Scientist: The target is a C2 domain-containing protein from Euteleosteomorpha, and the chain shown may be just one domain of it. Target sequence: MASSLPLLLLSLCSLSVAQSQLKLFNLRATGLPSDIFGTTDGYVKVFCGPATLGATSIRHNEANPWWEEEFAYVKAQENDILRLEVHDSDLVFDDLLGVCQRQIKLGTHEYECFLEEGGTLHYTYTLG
The binder is a 63-residue minibinder. Starting sequence: LLHLYIKIKLEQKEQRSKFLVPKFKRIRERHPEIAARDINFEAAYQRLLERLKKVIEAKRKLQ
Everything we say here about binding rests on computed structure predictions, not on measurements. First design: p.Leu2Met/p.Arg47Gln. Leu2, in helix 1, only grazes the target's Val92. Arg47, in helix 3, packs on the target's Val99 and Glu116 and forms a salt bridge with Glu116. Does this pair cost us anything in predicted binding?

Colleague: Yes, predicted binding is lost, so the starting sequence stays the working design. The variant's pose is too uncertain to read new contacts from. Glutamine is uncharged and can't keep the salt bridge to Glu116, which probably matters, though the two mutations aren't separated.

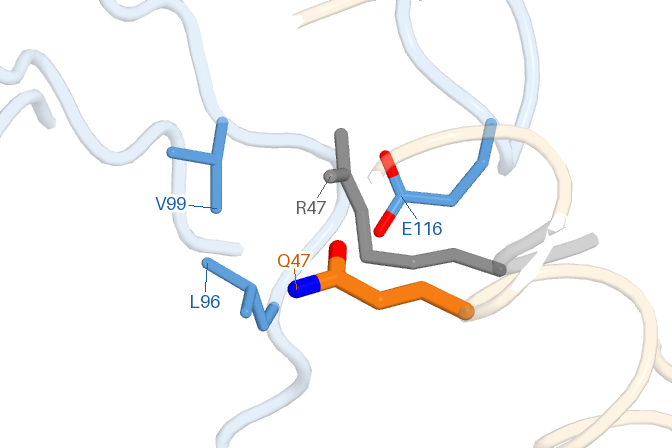
Close-up of p.Arg47Gln near the target's Leu96, Val99 and Glu116, with the old side chain gray, the new one orange and the target's residues blue. Throughout, dashed lines are the polar contacts of just the one model drawn; the description keeps to bonds found in a majority of the models.

Scientist: Next, p.Lys13Tyr/p.Ile39Leu. Lys13, in helix 1, has a salt bridge with the target's Asp95; Ile39, in the loop before helix 3, packs on the target's Arg102. Does the pair strengthen the predicted hold on the target?

Colleague: No, predicted binding stays roughly where it was, and the working design is unchanged. Tyr13 finds no lasting partner on the target. Leu39 still packs on Arg102 and adds Gln101, with a backbone-to-backbone hydrogen bond there. Meanwhile the binder's Tyr5 loses its contacts with the target's Asp90 and Val92. Gains and losses may simply offset each other.

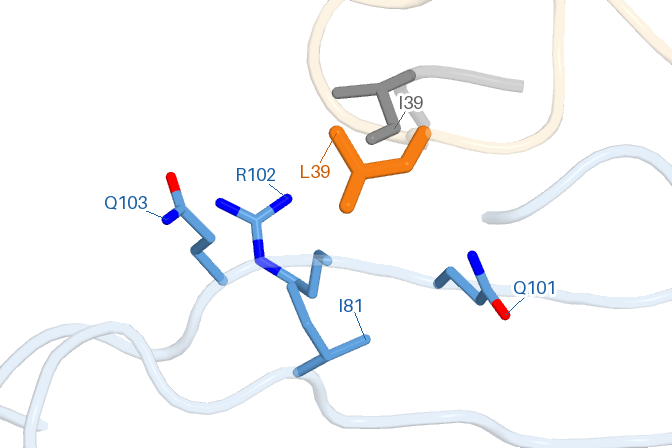
Close-up of p.Ile39Leu, the old binder laid onto the new pose, with the target's Ile81, Gln101, Arg102 and Gln103.

Scientist: Then p.Lys9Met/p.Asn40His. Lys9, in helix 1, packs on the target's Phe37 and has a salt bridge with Asp35. Asn40, at the start of helix 3, packs on the target's Cys100 and Gln101 and hydrogen-bonds to Gln101's backbone. Should I expect a boost in predicted binding?

Colleague: No, expect a steep predicted decline; neither mutation is kept. The new pose can't be trusted in detail. Methionine has no charge to offer Asp35, which likely hurts, but histidine's share can't be told apart.

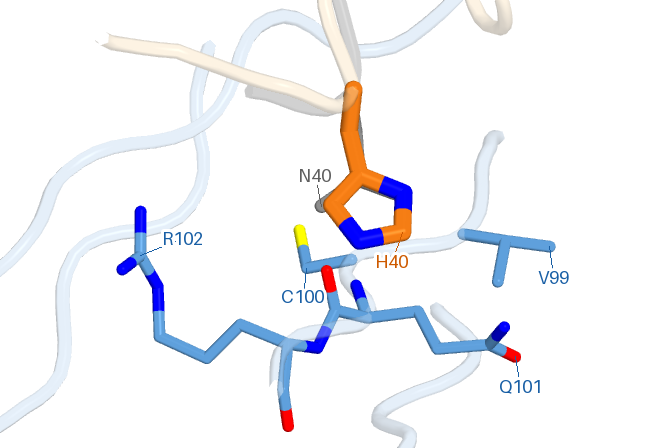
Close-up of p.Asn40His, the variant laid onto the earlier design's pose, with the target's Val99, Cys100, Gln101 and Arg102.

Scientist: What about p.Ile27Val/p.Arg51Thr? Ile27, in helix 1, packs on the target's Phe114. Arg51, in helix 3, forms salt bridges with the target's Asp95 and Glu117 and hydrogen-bonds to Leu96's backbone. In predicted binding, is this an improvement or a regression over the working design?

Colleague: A regression, by prediction, so both positions revert. No dependable contacts emerge for either new residue. Threonine is short and neutral, so the loss of positive charge beside Asp95 and Glu117 is a plausible cause; valine's smaller side chain may add to it.

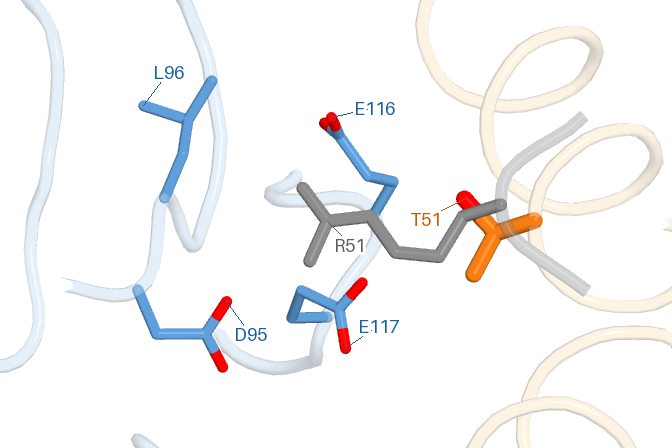
Close-up of p.Arg51Thr with the target's Asp95, Leu96, Glu116 and Glu117.

Scientist: Position 51 again, with a partner: p.Ile34Arg/p.Arg51Lys. Ile34, in helix 2, packs on the target's Phe114, and Arg51 has the contacts I just listed. Any cost in predicted binding?

Colleague: No cost; predicted binding gains by a wide margin, and this becomes the working design. Arg34 still packs on Phe114 and adds a salt bridge with the target's Glu112. Lys51 keeps the hydrogen bond to Leu96's backbone and the salt bridge with Glu117, gives up Asp95 and picks up Glu116. Better charge pairing with the target's glutamates is the likely reason, but the pair can't be split.

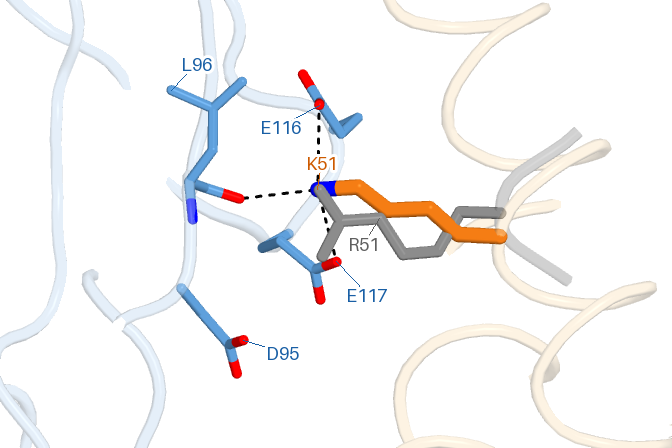
Close-up of p.Arg51Lys with the target's Asp95, Leu96, Glu116 and Glu117.

Scientist: On that background, p.Leu20Tyr/p.Arg47Phe. Leu20, in helix 1, packs on the target's Glu117 and Gly118; Arg47 still pairs with Glu116 and packs on Val99. Does this strengthen the predicted hold?

Colleague: No, predicted binding gets much weaker, and the working design stands. The model doesn't settle on a clear placement. Phenylalanine can't replace arginine's charge next to Glu116, and tyrosine is bulkier than leucine; either could be to blame.

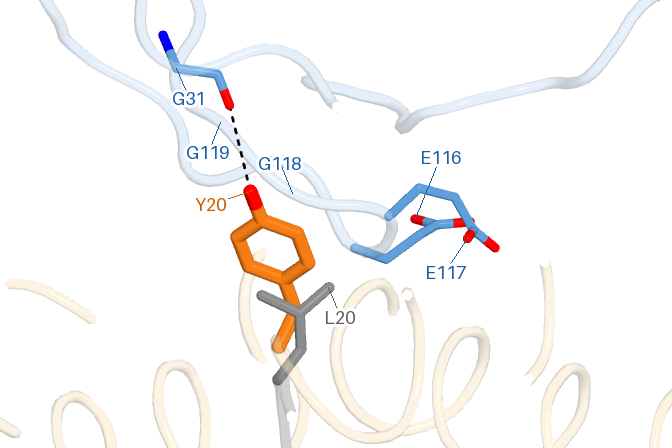
Close-up of p.Leu20Tyr with the target's Gly31, Glu116, Glu117, Gly118 and Gly119.

Scientist: A single mutation now: p.Gln12Glu. Gln12, in helix 1, packs on the target's Asp35 and Ile36 and hydrogen-bonds to Ile36's backbone. Should I expect a boost in predicted binding?

Colleague: No, expect a predicted decline, so Gln12 stays. Glu12 keeps all those contacts, but it now holds a negative charge close to Asp35, and that repulsion is the likely problem. The binder's Arg34 also loses its salt bridge with Glu112.

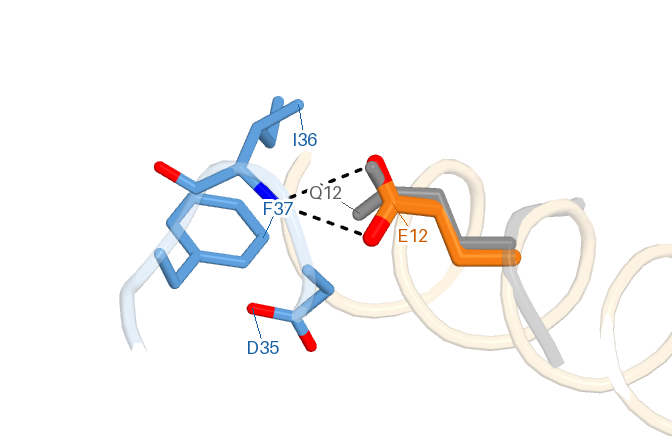
Close-up of p.Gln12Glu with the target's Asp35, Ile36 and Phe37.

Scientist: p.Tyr5Arg/p.Arg47Gly next. Tyr5, in helix 1, packs on the target's Phe37, Val92 and Phe93 and hydrogen-bonds to Asp90. Arg47 makes its usual contacts with Val99 and Glu116. Improvement or regression, in predicted binding?

Colleague: A large predicted regression; neither is carried forward. Arg5 merely brushes Val92, and Gly47, with no side chain, has little left to touch Glu116 with. The binder's Lys9 also swaps Asp35 for Asp95 and leaves Phe37. Losing an aromatic ring among greasy target residues and a charge near Glu116 would both be expected to hurt.

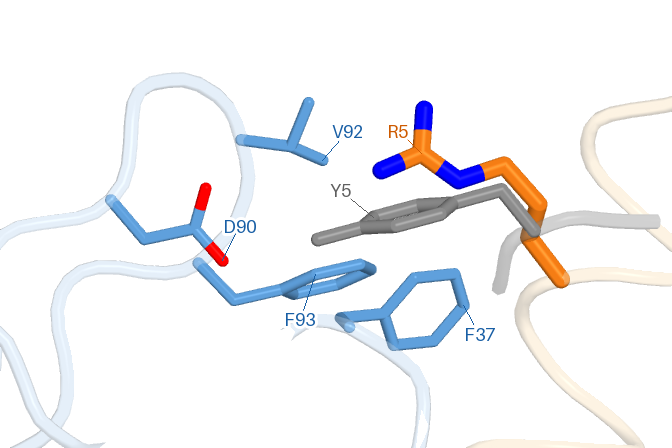
Close-up of p.Tyr5Arg with the target's Phe37, Asp90, Val92 and Phe93.

Scientist: Consider p.Arg16Glu/p.Asp38Gln. Arg16, in helix 1, packs on the target's Pro33 and has a salt bridge with Glu117. Asp38, in the loop before helix 3, packs on the target's Cys113 and Phe114 and hydrogen-bonds to Phe114's backbone. Does it cost us predicted binding?

Colleague: Yes, a great deal of predicted binding is lost, and the working design doesn't move. The contacts can't be read reliably. Glu16 would put like charge near Glu117, a likely contributor; what glutamine does at 38 remains open.

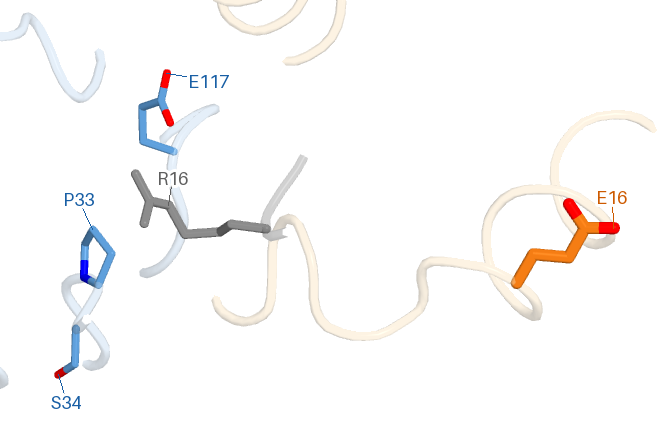
Close-up of p.Arg16Glu, the variant laid onto the earlier design's pose, with the target's Pro33, Ser34 and Glu117.

Scientist: Back to the loop, with p.Ile39Val alone. Ile39 packs on the target's Arg102. Does trimming it strengthen the predicted hold?

Colleague: Yes, it strengthens predicted binding, and Val39 joins the working design. Its own contact with Arg102 is unchanged, so that doesn't explain the gain. Elsewhere, the binder's Lys13 now has a salt bridge with the target's Glu117, and Asn40 also packs on Cys113, which may help.

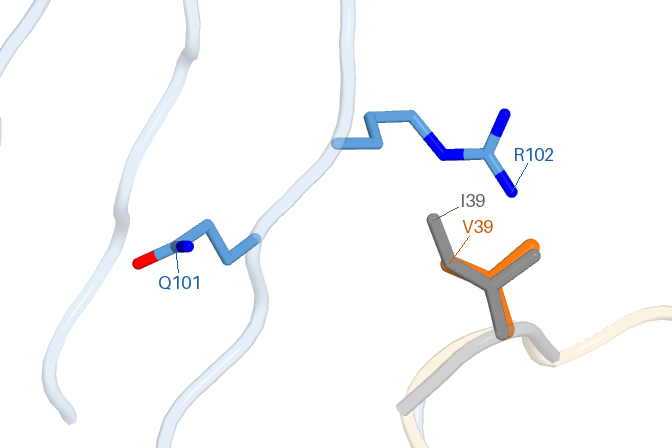
Close-up of p.Ile39Val with the target's Gln101 and Arg102.

Scientist: With Val39 in place, p.Asn40Arg by itself. Asn40 now packs on the target's Cys100, Gln101 and Cys113 and keeps its hydrogen bond to Gln101's backbone. Should I expect a boost in predicted binding?

Colleague: No, expect a severe predicted decline; Asn40 stays. No firm placement comes out for Arg40. Since this mutation is alone, the loss belongs to it: arginine is much larger and charged, and probably doesn't fit where the compact asparagine does.

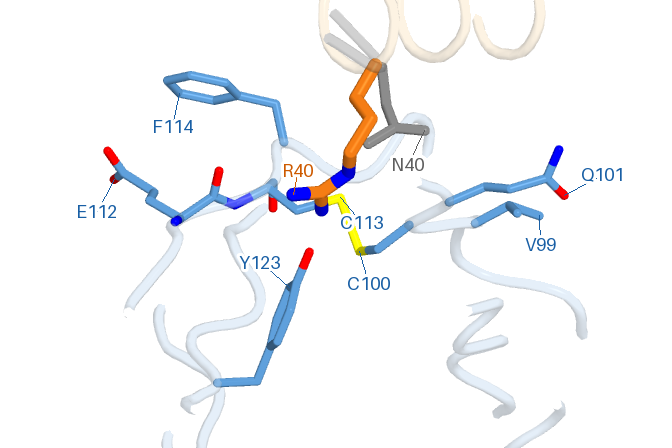
Close-up of p.Asn40Arg, the variant laid onto the earlier design's pose, with the target's Val99, Cys100, Gln101, Glu112, Cys113, Phe114 and Tyr123.

Scientist: p.Leu20Met/p.Arg47Asn, then. Leu20 packs on the target's Glu117 and Gly118; Arg47 packs on Glu116 and pairs with it. Predicted improvement or regression?

Colleague: A marked regression, by prediction, and both are dropped. Met20 keeps Gly118 but not Glu117, and Asn47 hardly reaches Glu116. The binder's Lys13 loses its salt bridge with Glu117 too. Asparagine is shorter and uncharged, so the missing charge pairing is a likely part of the loss.

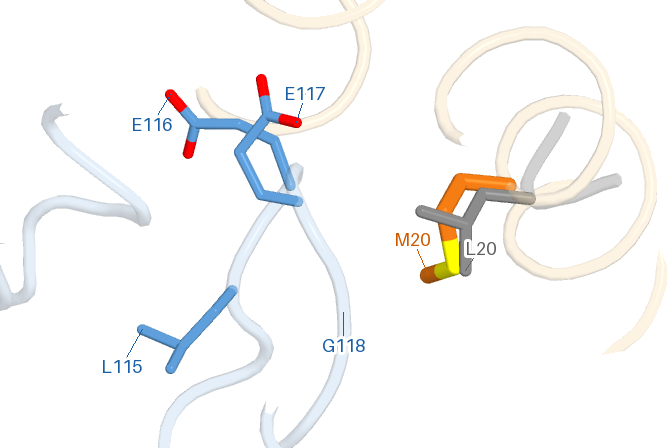
Close-up of p.Leu20Met with the target's Leu115, Glu116, Glu117 and Gly118.

Scientist: Something closer to asparagine: p.Asn40Gln/p.Leu48Phe. Asn40 has the contacts described above, and Leu48, in helix 3, just skims the target's Glu116. Any cost in predicted binding?

Colleague: Yes, a heavy predicted loss, so the working design holds. The pose is again too unsure to interpret. Glutamine keeps the amide but is longer, which may be enough to upset the fit, though Phe48 could share the blame.

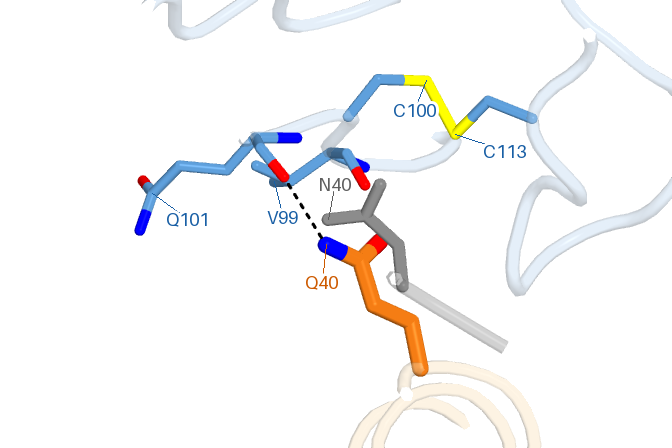
Close-up of p.Asn40Gln with the target's Val99, Cys100, Gln101 and Cys113.

Scientist: Two lysines together: p.Lys9Thr/p.Lys51Met. Lys9 now has salt bridges with the target's Asp35 and Asp90 and packs on Phe37 and Phe93. Lys51 pairs with Glu116 and Glu117 and hydrogen-bonds to Leu96's backbone. Does this strengthen the predicted hold?

Colleague: No, predicted binding becomes far weaker, and both lysines stay. Thr9 has only a faint contact with Phe37, and Met51 packs on Glu117 alone. Two positive charges facing acidic target residues are gone, which probably accounts for much of the drop.

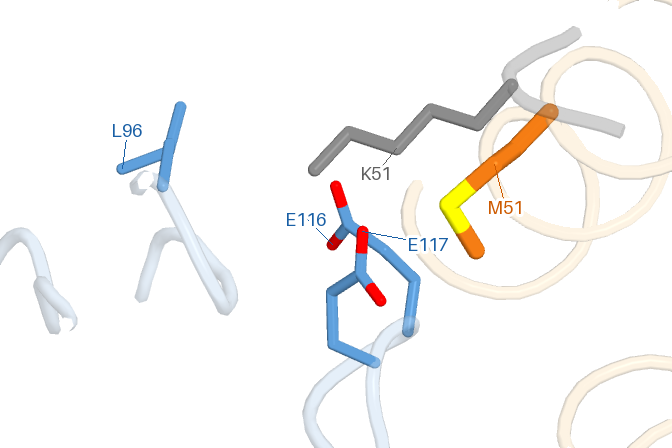
Close-up of p.Lys51Met with the target's Leu96, Glu116 and Glu117.

Scientist: p.Arg34Glu/p.Arg47Trp. Arg34 packs on the target's Phe114 and pairs with Glu112; Arg47 pairs with Glu116. Should I expect a boost in predicted binding?

Colleague: No, expect a sharp predicted decline, with no change to the working design. Neither new side chain is placed with confidence. Glu34 would set negative against negative at Glu112, and tryptophan has no charge for Glu116; both could contribute.

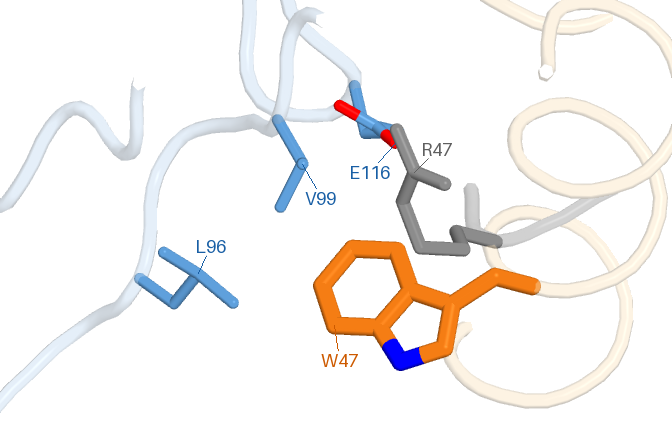
Close-up of p.Arg47Trp with the target's Leu96, Val99 and Glu116.

Scientist: Now p.Lys23Tyr/p.His31Gln. Lys23, in helix 1, and His31, in the loop after it, have no steady contact with the target. In predicted binding, improvement or regression?

Colleague: An improvement, by prediction, and both mutations enter the working design. Tyr23 touches the target's Phe114 only lightly, and Gln31 still contacts nothing. The contacts don't really explain the gain, or say which mutation brings it.

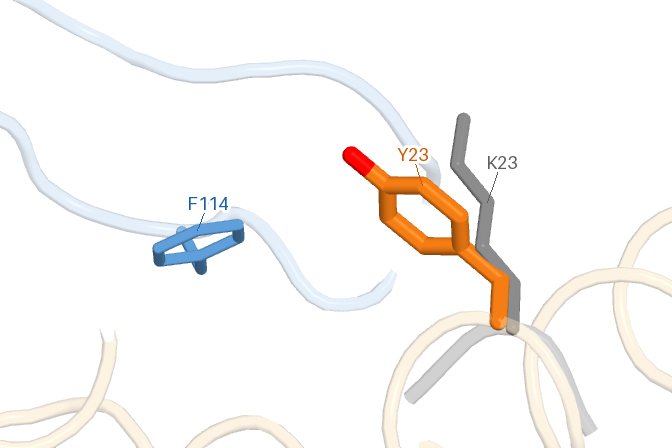
Close-up of p.Lys23Tyr with the target's Phe114.

Scientist: And p.Asp38Pro/p.Asn40Pro? Asp38 packs on the target's Cys113 and Phe114 and bonds to Phe114's backbone; Asn40 packs on Cys100, Gln101 and Cys113 and bonds to Gln101's backbone. What does that cost in predicted binding?

Colleague: A lot: predicted binding falls sharply, and the prolines are rejected. The predicted arrangement is not reliable. Proline's side chain can't form hydrogen bonds, so both of those links to the target's backbone would go, a likely reason for the loss.

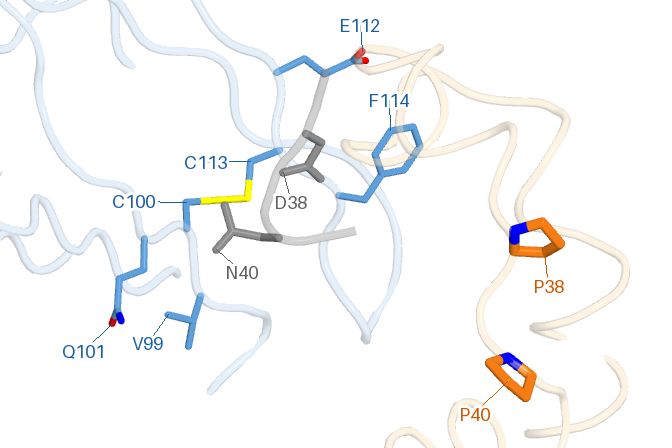
Close-up of p.Asp38Pro/p.Asn40Pro, the variant laid onto the earlier design's pose, with the target's Val99, Cys100, Gln101, Glu112, Cys113 and Phe114.

Scientist: So where does the working design end up?

Colleague: With five mutations from the start: p.Lys23Tyr/p.His31Gln/p.Ile34Arg/p.Ile39Val/p.Arg51Lys. It is the best of the set, with predicted binding far better than the starting design's. Final sequence: LLHLYIKIKLEQKEQRSKFLVPYFKRIRERQPERAARDVNFEAAYQRLLEKLKKVIEAKRKLQ

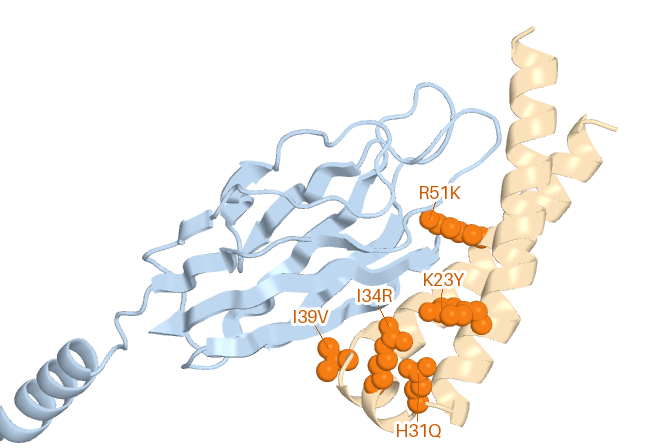
The whole final complex, target pale blue and binder pale orange, with the side chains that differ from the start as orange spheres.

Scientist: What does this target want from a binder, then?

Colleague: Mostly positive charge over its acidic patches. The predictions favor lysine at 9, facing Asp35 and Asp90, and arginine or lysine at 16, 34, 47 and 51, facing Glu112, Glu116 and Glu117. Neutral or acidic replacements there always come out worse, though always alongside a second mutation, so each position's own weight is uncertain. At 12 the evidence is cleaner: a neutral glutamine is favored over glutamate near Asp35.

Scientist: And the uncharged contacts?

Colleague: Keep a compact asparagine at 40, against Cys100, Gln101 and Cys113. Arginine fails there alone, and histidine, glutamine and proline fail in company. Asp38 beside it also looks worth keeping, on paired evidence only. Tyr5 suits the greasy surface of Phe37, Val92 and Phe93, and Leu20 suits Gly118, again judged from pairs. Phe24, Ile27 and Phe41 cover Phe114; of these only Ile27 was varied, and not alone. At 39, a small branched valine is favored over isoleucine. What to avoid, on these predictions, is negative charge near the target's acids, loss of the basic residues that face them, and bulk or proline at 40.